# Changing a nanobody against a *Rhodoferax* chalcone isomerase domain-containing protein

Target sequence: MHTACQTTDGTTLSSSSRITRRSVLAAPLLLLSGVPAQASNLATPFKAPALWPEVAANLPQASWSGSAQLRFFGMAIYQAQLWVGAGFRARDYGQFPLALSLTYQRRVSGQTLAERSLDEMQRQTTLNAAQQADWLSAMQTLFVDVAANDRLTGVHLPEQGARFFLNGRSLGEVADPVFSHRFFGIWLDTTTSHPDLRVALLAAAPA

Starting nanobody (VHH): DVQLQASGGGSVQAGGSLRLSCVASQNISSFLVMGWYRQVPGSQRERVALIFEDDIDYAGSVEGRFTISRDNAKNSIYLQMNNLKPEDSAVYYCRADRGNDYWGQGTQVTVSS

The two are predicted to dock like this:
């Protein structure tokens, strides 16, 4: 909107501009809060990060989607970066290739990684006993201890499964598409225990 | 569903020691972070110590005097508090994260000069 003398702000409808420009209720409260809370500065958005070699090699046409910081009780745990494949839609994340890279800021044991991942996957769906045992065993075999500055990358291939890399070197694969869907659902499913992380990771993803 | 029970508070003269315990109702090996906070009436709870794996973070005011530890077999964390000062007087709370944020009930620590 529009002019001061005449407000024809049929404005519940469109951008009309007023939208961002001012302004009023939107301006003071909303003028700068369009950015995701965790990964964004109030004044400076993050640049797209460099494309990691393992992402480039395993995710054709990778597009950067977002980044976020995981903290527990103020303790920084890792910085996450999400890359998505062609055609990606957030509501159907499991149907598209994607890659998630976690650069750890603290040591985490492979056992903690595996056990916590299974707990988070169970927020999404009920797993039967065989799935729980098989998925935990697969993660315990593949996941190693990570140190500060280690990068653990997972690549979701919808019809194949999940590939994992430590600092660009392959750790192997879980050739189970259902596992892979639920594993990346830890961050991307609407049931995630960290909805702010999800919003930040999907910030630049196509709708 | 997870309950945390803190104990071990009491009264002690300055320079003394106390050991706080926090027992969880479920296996603590699946918790990512646990720790201790304290609160003086009229103030917000402040962090005292956190433990994540082998990684420990202390508030500067207690570093060198307090030691947090974890015993998975007893589903417990502890806070050993040595060389206590009157400003350490507070209600101490344990806290844990397992997808949800859990707090224990407090235990009072009173340090007299």
């Amino acid at each position: 909107m529009h002019t001061a003398c005449q407000t024809t702000d049929g404005t519940t409808l469109s951008s009309s501009s007023r939208i961002t420009r001012r302004s009023v209720l939107a301006a003071p409260l909303l003028l700068l809060s369009g950015v995701p809370a965790q990964a964004s500065n109030l004044a400076t958005p993050f640049k797209a990060p460099a494309l990691w070699p393992e992402v480039a090699a395993n995710l054709p046409q990778a597009s950067w989607s977002g980044s976020a910081q995981l903290r527990f009780f103020g303790m920084a745990i890792y910085q996450a970066q999400l890359w998505v494949g062609a055609g990606f839609r957030a509501r159907d994340y499991g149907q598209f290739p994607l890659a998630l890279s976690l650069t750890y800021q603290r040591r985490v044991s492979g056992q903690t990684l595996a056990e916590r991942s299974l707990d988070e996957m169970q927020r999404q769906t009920t797993l039967n006993a065989a799935q729980q045992a098989d998925w935990l065993s697969a993660m315990q075999t593949l996941f190693v201890d990570v140190a500060a500055n280690d990068r653990l990358t997972g690549v979701h291939l919808p019809e194949q499964g999940a590939r994992f890399f430590l600092n660009g070197r392959s750790l192997g694969e879980v050739a189970d598409p259902v596992f892979s869907h639920r594993f990346f659902g830890i961050w991307l499913d609407t049931t995630t225990s960290h909805p702010d992380l999800r919003v930040a990771l999907l910030a630049a993803a196509p709708a | 569903d997870v309950q945390l029970q803190a104990s071990g508070g009491g009264s002690v003269q300055a320079g003394g020691s106390l050991r706080l315990s926090c027992v969880a109702s479920q296996n603590i090996s699946s918790f990512l972070v646990m720790g201790w906070y304290r609160q003086v009436p009229g103030s917000q709870r402040e962090r005292v110590a956190l433990i994540f794996e082998d990684d420990i973070d202390y508030a500067g005011s207690v570093e060198g005097r307090f030691t947090i530890s974890r015993d998975n077999a007893k589903n417990s964390i502890y806070l050993q508090m040595n060389n206590l000062k009157p400003e350490d007087s507070a209600v101490y709370y344990c806290r844990a994260d397992r997808g949800n944020d859990y707090w224990g009930q407090g235990t009072q620590v009173t340090v007299s000069s």

Residues are numbered sequentially along each chain, without an antibody numbering scheme. The structures and outcomes here all come from computation, and no affinity is measured.

The target site has a hydrophobic patch formed by Phe72, Met75 and Ile77 on strands and Phe73 in a loop. Nearby are the Arg106–Ser109 loop and the helical residues Thr112 and Arg116.

In the starting nanobody, Leu32 and Val33 (CDR1), Leu50 and Phe52 (CDR2), and Arg95 and Asp97 (CDR3) cover the patch. CDR2 also brings Glu53, Asp54 and Asp55 to the target's Arg106–Ser109 loop. Every change below is made in the nanobody, on the best design so far.

## Round 1

Would adopting Met34→Leu/Asp97→Phe/Asp101→Tyr improve predicted binding?

Result: Yes, an improvement.

In CDR3, Asp97 lies against target Phe72 and Phe73, while Asp101 only grazes Phe73. Phe97 and Tyr101 each pack against both rings, and Phe97 also reaches target Arg116. Aromatic side chains probably suit this surface better than carboxylates, which are costly to strip of water.

Position 34 makes no lasting contact either way, and the pose shifts at the cost of binder Asp55's salt bridge to target Arg106. No change can be credited alone, and all three carry forward.

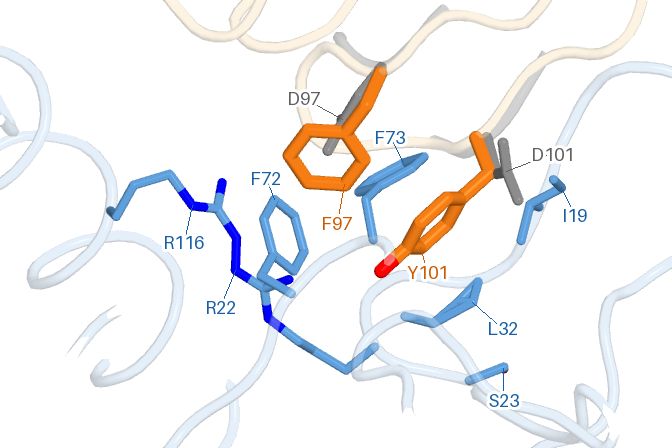
Asp97→Phe and Asp101→Tyr near target Phe72, Phe73 and Arg116, with old side chains gray, new ones orange and target residues blue. Dashes in these pictures mark polar contacts in a single prediction; a bond that most other predictions lack is treated as absent in the text.

## Round 2

Could Val33→Ala weaken the modelled interaction?

Result: Yes, it likely weakens it greatly.

Val33 in CDR1 rests on target Phe73, while Ala33 touches both Phe72 and Phe73 in a shifted pose. Binder Tyr37 and Arg47 even gain hydrogen bonds to the target's Phe73 backbone, so the contacts do not explain the loss. Valine stays.

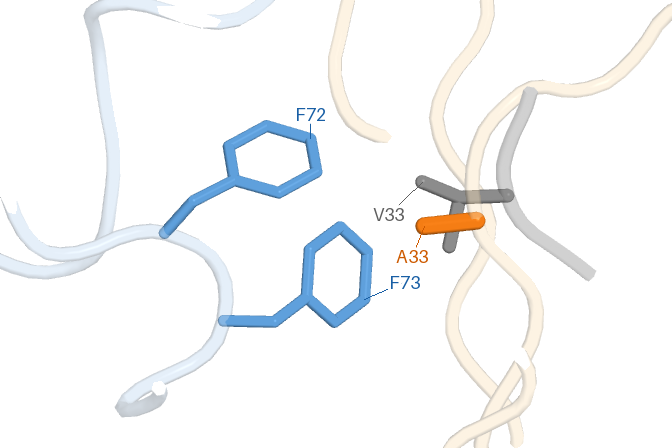
Val33→Ala beside target Phe72 and Phe73.

## Round 3

Is predicted binding enhanced by Leu50→Ala?

Result: Yes, enhanced.

Leu50 in CDR2 packs against target Phe73, and the smaller alanine meets both Phe73 and Met75. Framework Arg47 now lies against Phe73 and hydrogen-bonds to its backbone. Binder Asp55 regains its salt bridge to target Arg106, though binder Phe52 loses that arginine. Removing bulk may let the surfaces settle together, and Ala50 is kept.

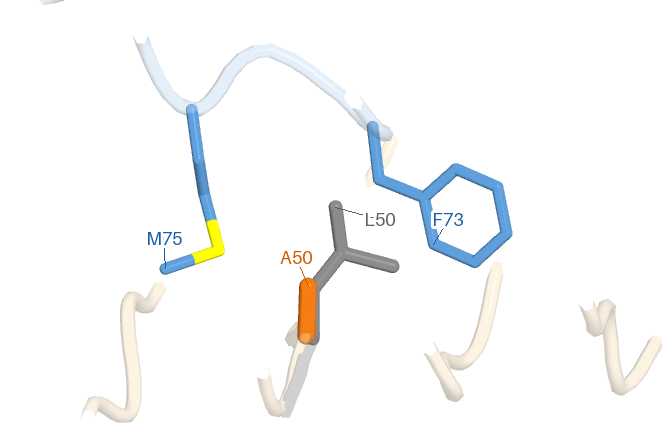
Leu50→Ala beside target Phe73 and Met75.

## Round 4

Is Val33→Ala/Asp54→Glu/Gly99→Lys predicted to bind worse than the best design so far?

Result: No, it is predicted to bind better.

Position 33 touches target Phe72 and Phe73 before and after. In CDR2, Glu54 gives up Asp54's salt bridge to target Arg107, but binder Asp55 takes it over. In CDR3, Gly99's backbone hydrogen bond to target Arg123 is lost, while Lys99 lies against target Asp119, a plausible charge match.

The alanine that hurts in round 2 is thus part of a gain here, perhaps because the surrounding residues differ. All three changes carry forward, with their shares unresolved.

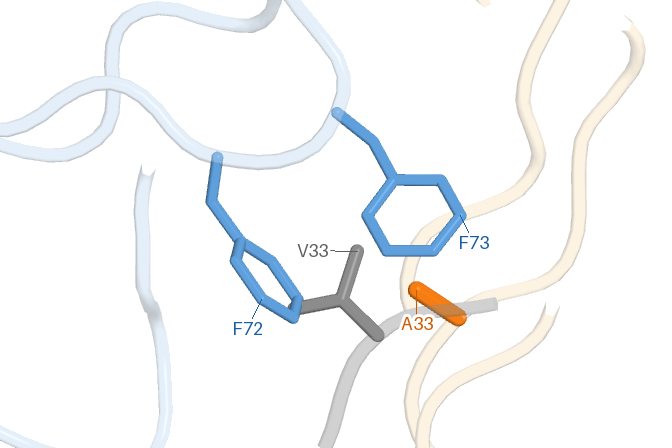
Val33→Ala next to target Phe72 and Phe73.

## Round 5

Could you tell me whether Glu53→Asn/Arg95→Asn/Tyr101→Trp improves predicted affinity?

Result: No, predicted affinity drops sharply.

Binder Glu53 hydrogen-bonds to target Ser109 and Thr112, Arg95 forms a salt bridge with target Asp9, and Tyr101 covers the two target phenylalanines. The variant has no reliable pose, so its contacts are unknown. Losing two charged anchors may be responsible, and the set is dropped.

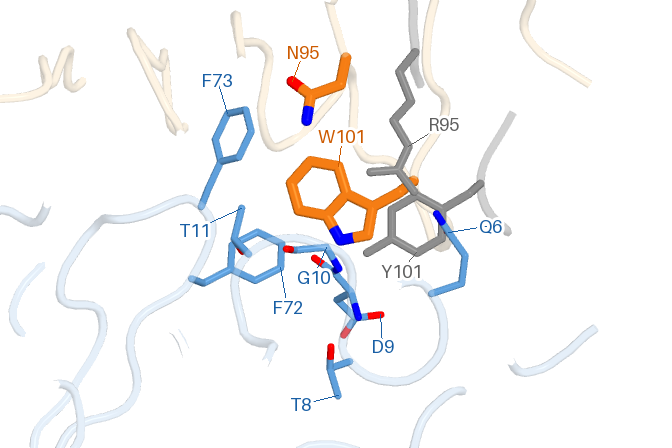
Arg95→Asn and Tyr101→Trp with target Asp9, Phe72 and Phe73.

## Round 6

How does Leu34→Ile/Asp55→Asn/Tyr101→Ile alter predicted binding?

Result: It leaves it about as is.

Asp55's salt bridges to target Arg106 and Arg107 give way to Asn55 packing against Met75 and Arg106 and hydrogen-bonding to the Arg107 backbone. Binder Asp57 picks up a salt bridge to Arg106. Ile101 keeps target Phe73 but loses Phe72, and position 34 stays marginal. The gains and losses may cancel, and the best design so far stands.

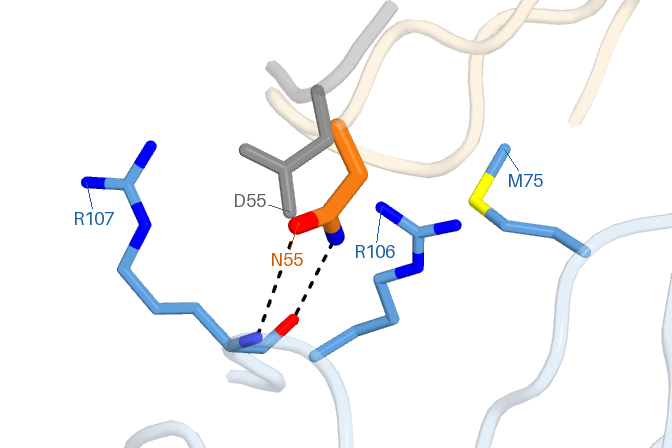
Asp55→Asn beside target Met75, Arg106 and Arg107.

## Round 7

Would switching to Phe52→Tyr improve the modelled binding?

Result: No, a setback.

Phe52 in CDR2 nestles among target Phe72, Met75, Ile77, Arg106 and Val108. Tyrosine keeps all but Arg106 and gains no hydrogen bond. Its hydroxyl probably fits poorly in this largely nonpolar pocket, and Phe52 stays.

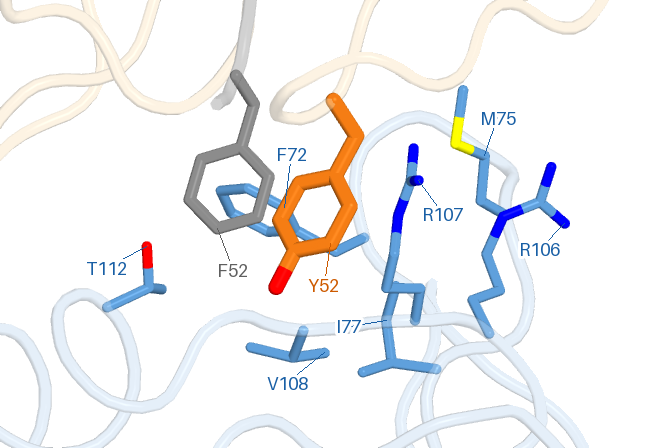
Phe52→Tyr among target Phe72, Met75, Ile77, Arg106 and Val108.

## Round 8

Could Leu32→Trp/Ile51→Tyr/Ala96→Met weaken the predicted interaction?

Result: Yes, it likely weakens it.

Leu32 in CDR1 spans target Phe72, Thr112 and Arg116. Trp32 keeps only Arg116 and adds Glu115, suggesting that it is too large for leucine's niche. Binder positions 51 and 96 remain at the fringe, while Asp55 loses its salt bridge to target Arg106. None of the changes is kept.

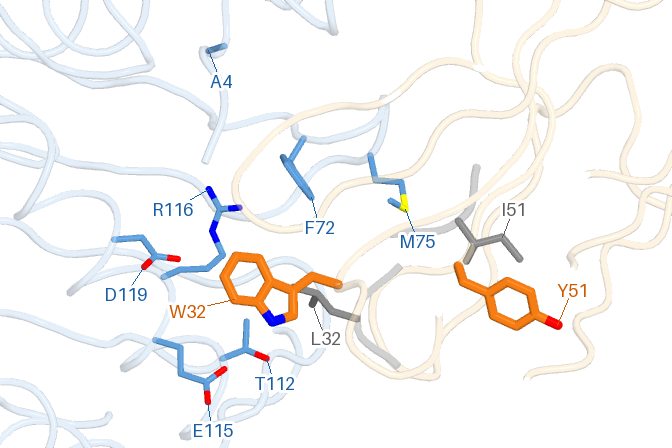
Leu32→Trp and Ile51→Tyr with target Phe72, Met75, Thr112, Glu115 and Arg116.

## Round 9

Is modelled binding enhanced by Phe52→Tyr/Phe97→Tyr/Tyr101→Glu?

Result: No, diminished.

This time Tyr52 loses target Val108, and Tyr97 loses target Arg116. Glu101 leaves both target phenylalanines for Thr8, as might be expected of a charge beside a hydrophobic patch. Tyr52 is already unfavorable alone, so the cost of the other two is unclear. The set is dropped.

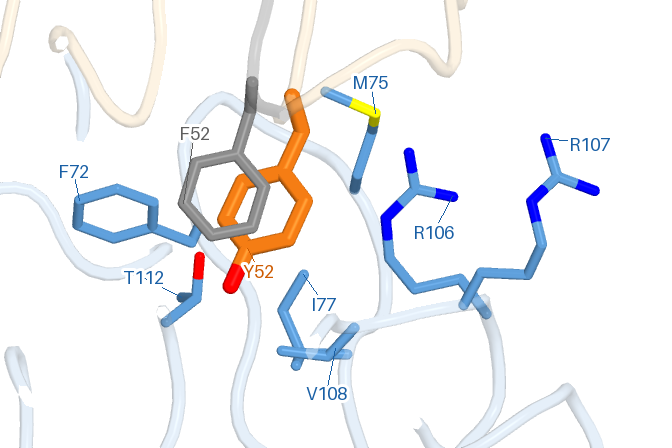
Phe52→Tyr with target Phe72, Met75, Ile77, Arg106 and Val108.

## Round 10

Is Glu53→Asp/Phe97→Val/Tyr101→Arg expected to bind worse than the best design so far?

Result: Yes, the prediction is far worse.

Asp53 preserves the hydrogen bonds to target Ser109 and Thr112. Val97 still touches both target phenylalanines but falls short of Arg116, and Arg101 makes no lasting contact. Thinner aromatic cover from CDR3 is a likely cause, though it is not isolated. Nothing carries forward.

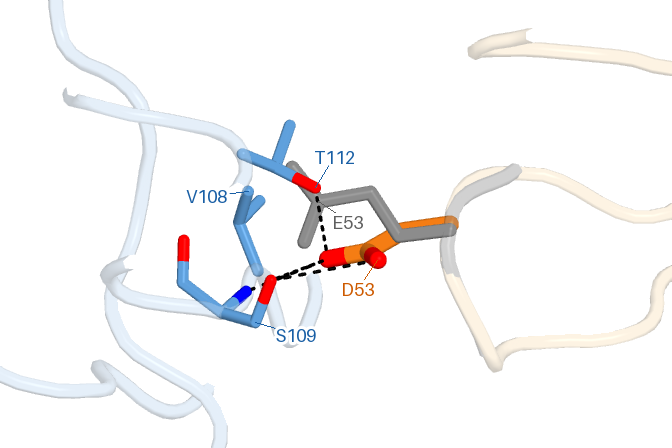
Glu53→Asp beside target Val108, Ser109 and Thr112.

## Round 11

Could you tell me whether Gly35→Asp raises the computed affinity?

Result: No, computed affinity drops.

Gly35 in CDR1 only brushes target Phe73. Aspartate presses against that ring, and in the shifted pose binder Tyr101 loses target Phe72. The added contact probably puts bulk and charge where neither fits, so glycine stays.

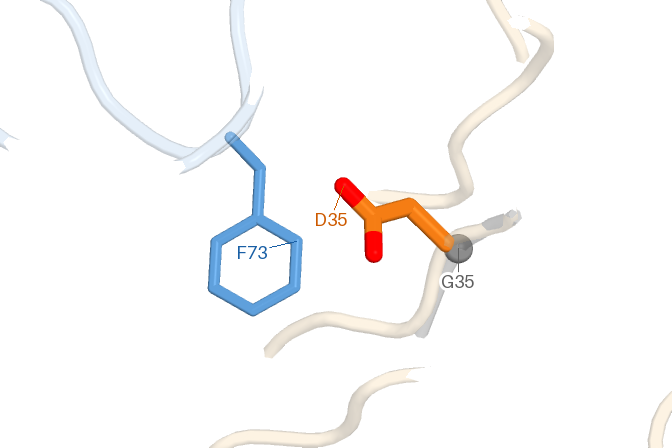
Gly35→Asp beside target Phe73.

## Round 12

What does Tyr101→Trp do to predicted binding?

Result: It erodes it.

Trp101 retains target Phe72 and Phe73 and adds Thr7, but binder Phe97 loses Phe73. The larger ring may crowd its CDR3 neighbor, and a new salt bridge from binder Asp57 to target Arg106 does not appear to compensate. Tyrosine stays.

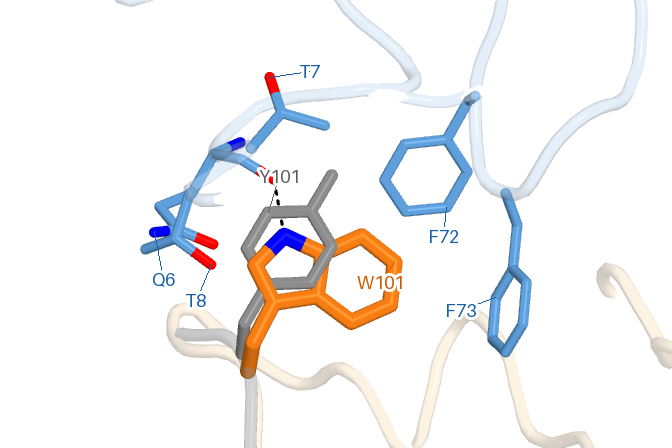
Tyr101→Trp beside target Thr7, Phe72 and Phe73.

## Round 13

Would adopting Gly35→Gln/Phe52→Met/Tyr101→Phe improve predicted binding?

Result: No, a large setback.

The variant cannot be placed on the target with confidence, so any explanation is tentative. Gln35 adds bulk where glycine skims target Phe73, and Met52 removes the ring from the pocket by target Met75 and Ile77. Phe101 lacks only the hydroxyl and seems the mildest change. All three are discarded.

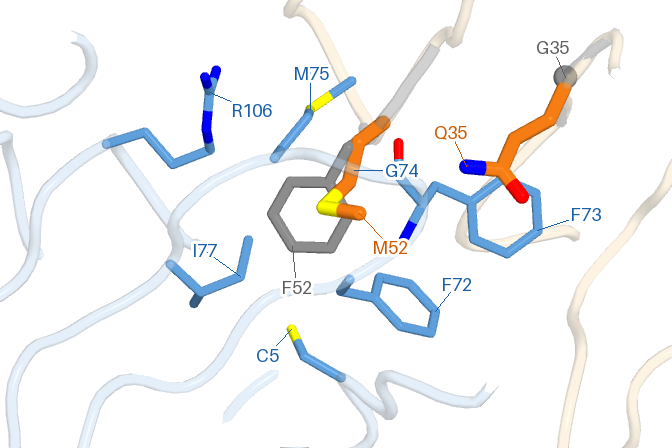
Gly35→Gln and Phe52→Met laid onto the earlier design's pose, near target Phe72, Phe73, Met75 and Ile77.

## Round 14

Could Lys99→Asn weaken the modelled interaction?

Result: Yes, it likely weakens it.

Lys99 lies against Asp119 on the target helix, whereas the shorter, neutral asparagine only grazes Arg116 and Asp119. Lysine's reach and positive charge probably both help, although no salt bridge is modelled. Lys99 stays.

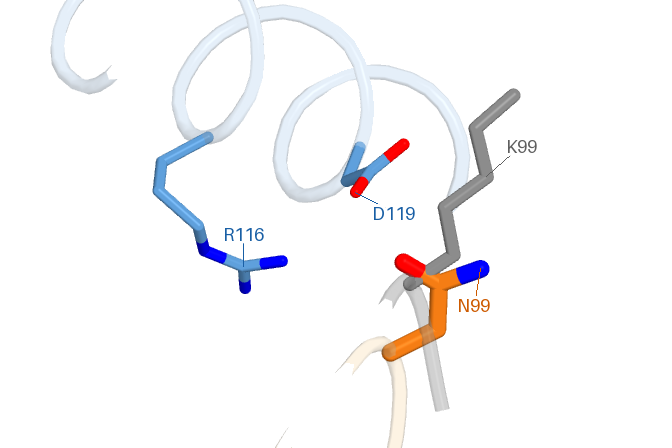
Lys99→Asn near target Arg116 and Asp119.

## Round 15

Is predicted binding enhanced by Ala33→Phe?

Result: No, greatly diminished.

Ala33 sits against target Phe72 and Phe73, while Phe33 trades Phe72 for Met75. As the pose shifts, binder Leu32, Arg47 and Ala50 lose target Thr112, Gly74 and Phe73, respectively. The ring seems too bulky for this central position, and alanine stays.

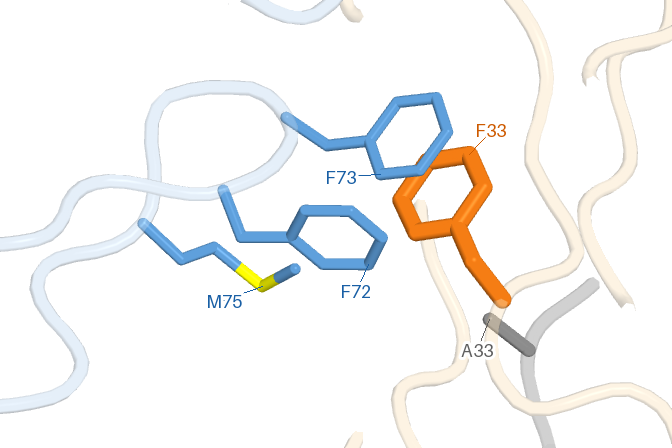
Ala33→Phe beside target Phe72, Phe73 and Met75.

## Round 16

Is Glu53→Asn/Lys99→Asn/Tyr101→Asp predicted to bind worse than the best design so far?

Result: Yes, worse.

Asn53 exchanges the hydrogen bonds to target Ser109 and Thr112 for one to the Arg107 backbone. Asn99 again loosens the contact with target Asp119, and Asp101 merely brushes target Thr8 and Phe73. Each could contribute, though only Asn99 has been tested alone. The set is dropped.

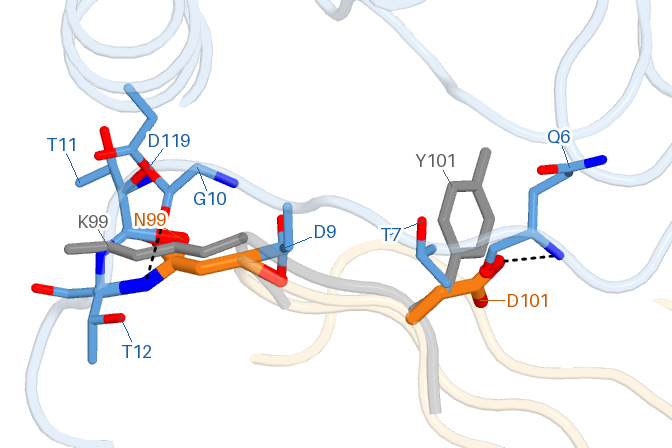
Lys99→Asn and Tyr101→Asp with target Thr7, Asp9 and Asp119.

## Round 17

Could you tell me whether Glu53→Ile/Asp57→Trp/Arg95→Lys improves predicted affinity?

Result: No, predicted affinity falls steeply.

Ile53 packs against target Val108 and Thr112 but cannot supply glutamate's side-chain hydrogen bonds. Trp57 touches only target Met75, as Asp57 does. Lys95 keeps target Phe73 but, despite its charge, loses the salt bridge to Asp9. Binder Asp55 also loses its bridge to target Arg107. These polar losses probably add up, and the set is discarded.

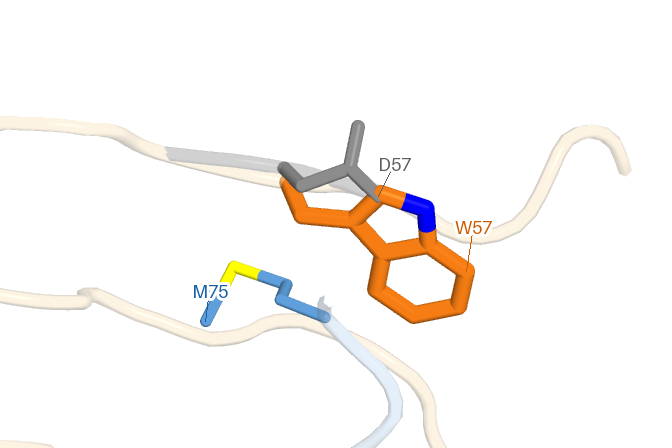
Asp57→Trp beside target Met75.

## The best design and what the target wants

The best design overall comes from round 4 and is predicted to bind far better than the start, with a confidently modelled interface. It carries Val33→Ala/Met34→Leu/Leu50→Ala/Asp54→Glu/Asp97→Phe/Gly99→Lys/Asp101→Tyr.

Final sequence: DVQLQASGGGSVQAGGSLRLSCVASQNISSFLALGWYRQVPGSQRERVAAIFEEDIDYAGSVEGRFTISRDNAKNSIYLQMNNLKPEDSAVYYCRAFRKNYYWGQGTQVTVSS

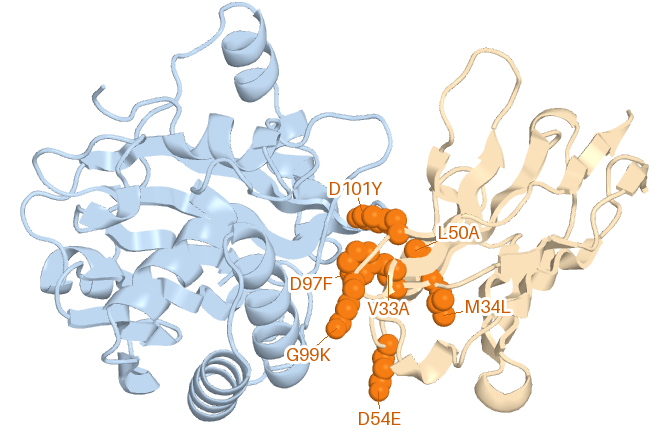
The whole final complex, with the target pale blue, the binder pale orange and side chains that differ from the start as orange spheres.

The predictions favor a close hydrophobic fit around target Phe72 and Phe73. Binder Phe97 and Tyr101 cover these rings, Leu32 bridges to the helix, and Phe52 fills the pocket by target Met75, Ile77 and Val108. Small residues suit binder positions 35 and 50. Alanine at 33 appears in the best design, but its value depends on the rest of the sequence.

Around this core, the predictions favor polar partners. Binder Glu53 meets target Ser109 and Thr112, Arg95 pairs with target Asp9, and Lys99 reaches target Asp119. Framework Tyr37 and Arg47 hydrogen-bond to target Asp9 and the Phe73 backbone, respectively. Binder Asp55 pairs with target Arg106 and Arg107, although one variant with asparagine there fares about as well. The roles of positions 53 and 95 rest on combined changes only.

The predictions argue against a large ring at binder position 33, aspartate at 35, tyrosine at 52, asparagine at 99 and tryptophan at 101. With less certainty, since these appear only in combinations, they also disfavor tryptophan at 32, a charge at 101, and giving up the polar anchors at 53 and 95.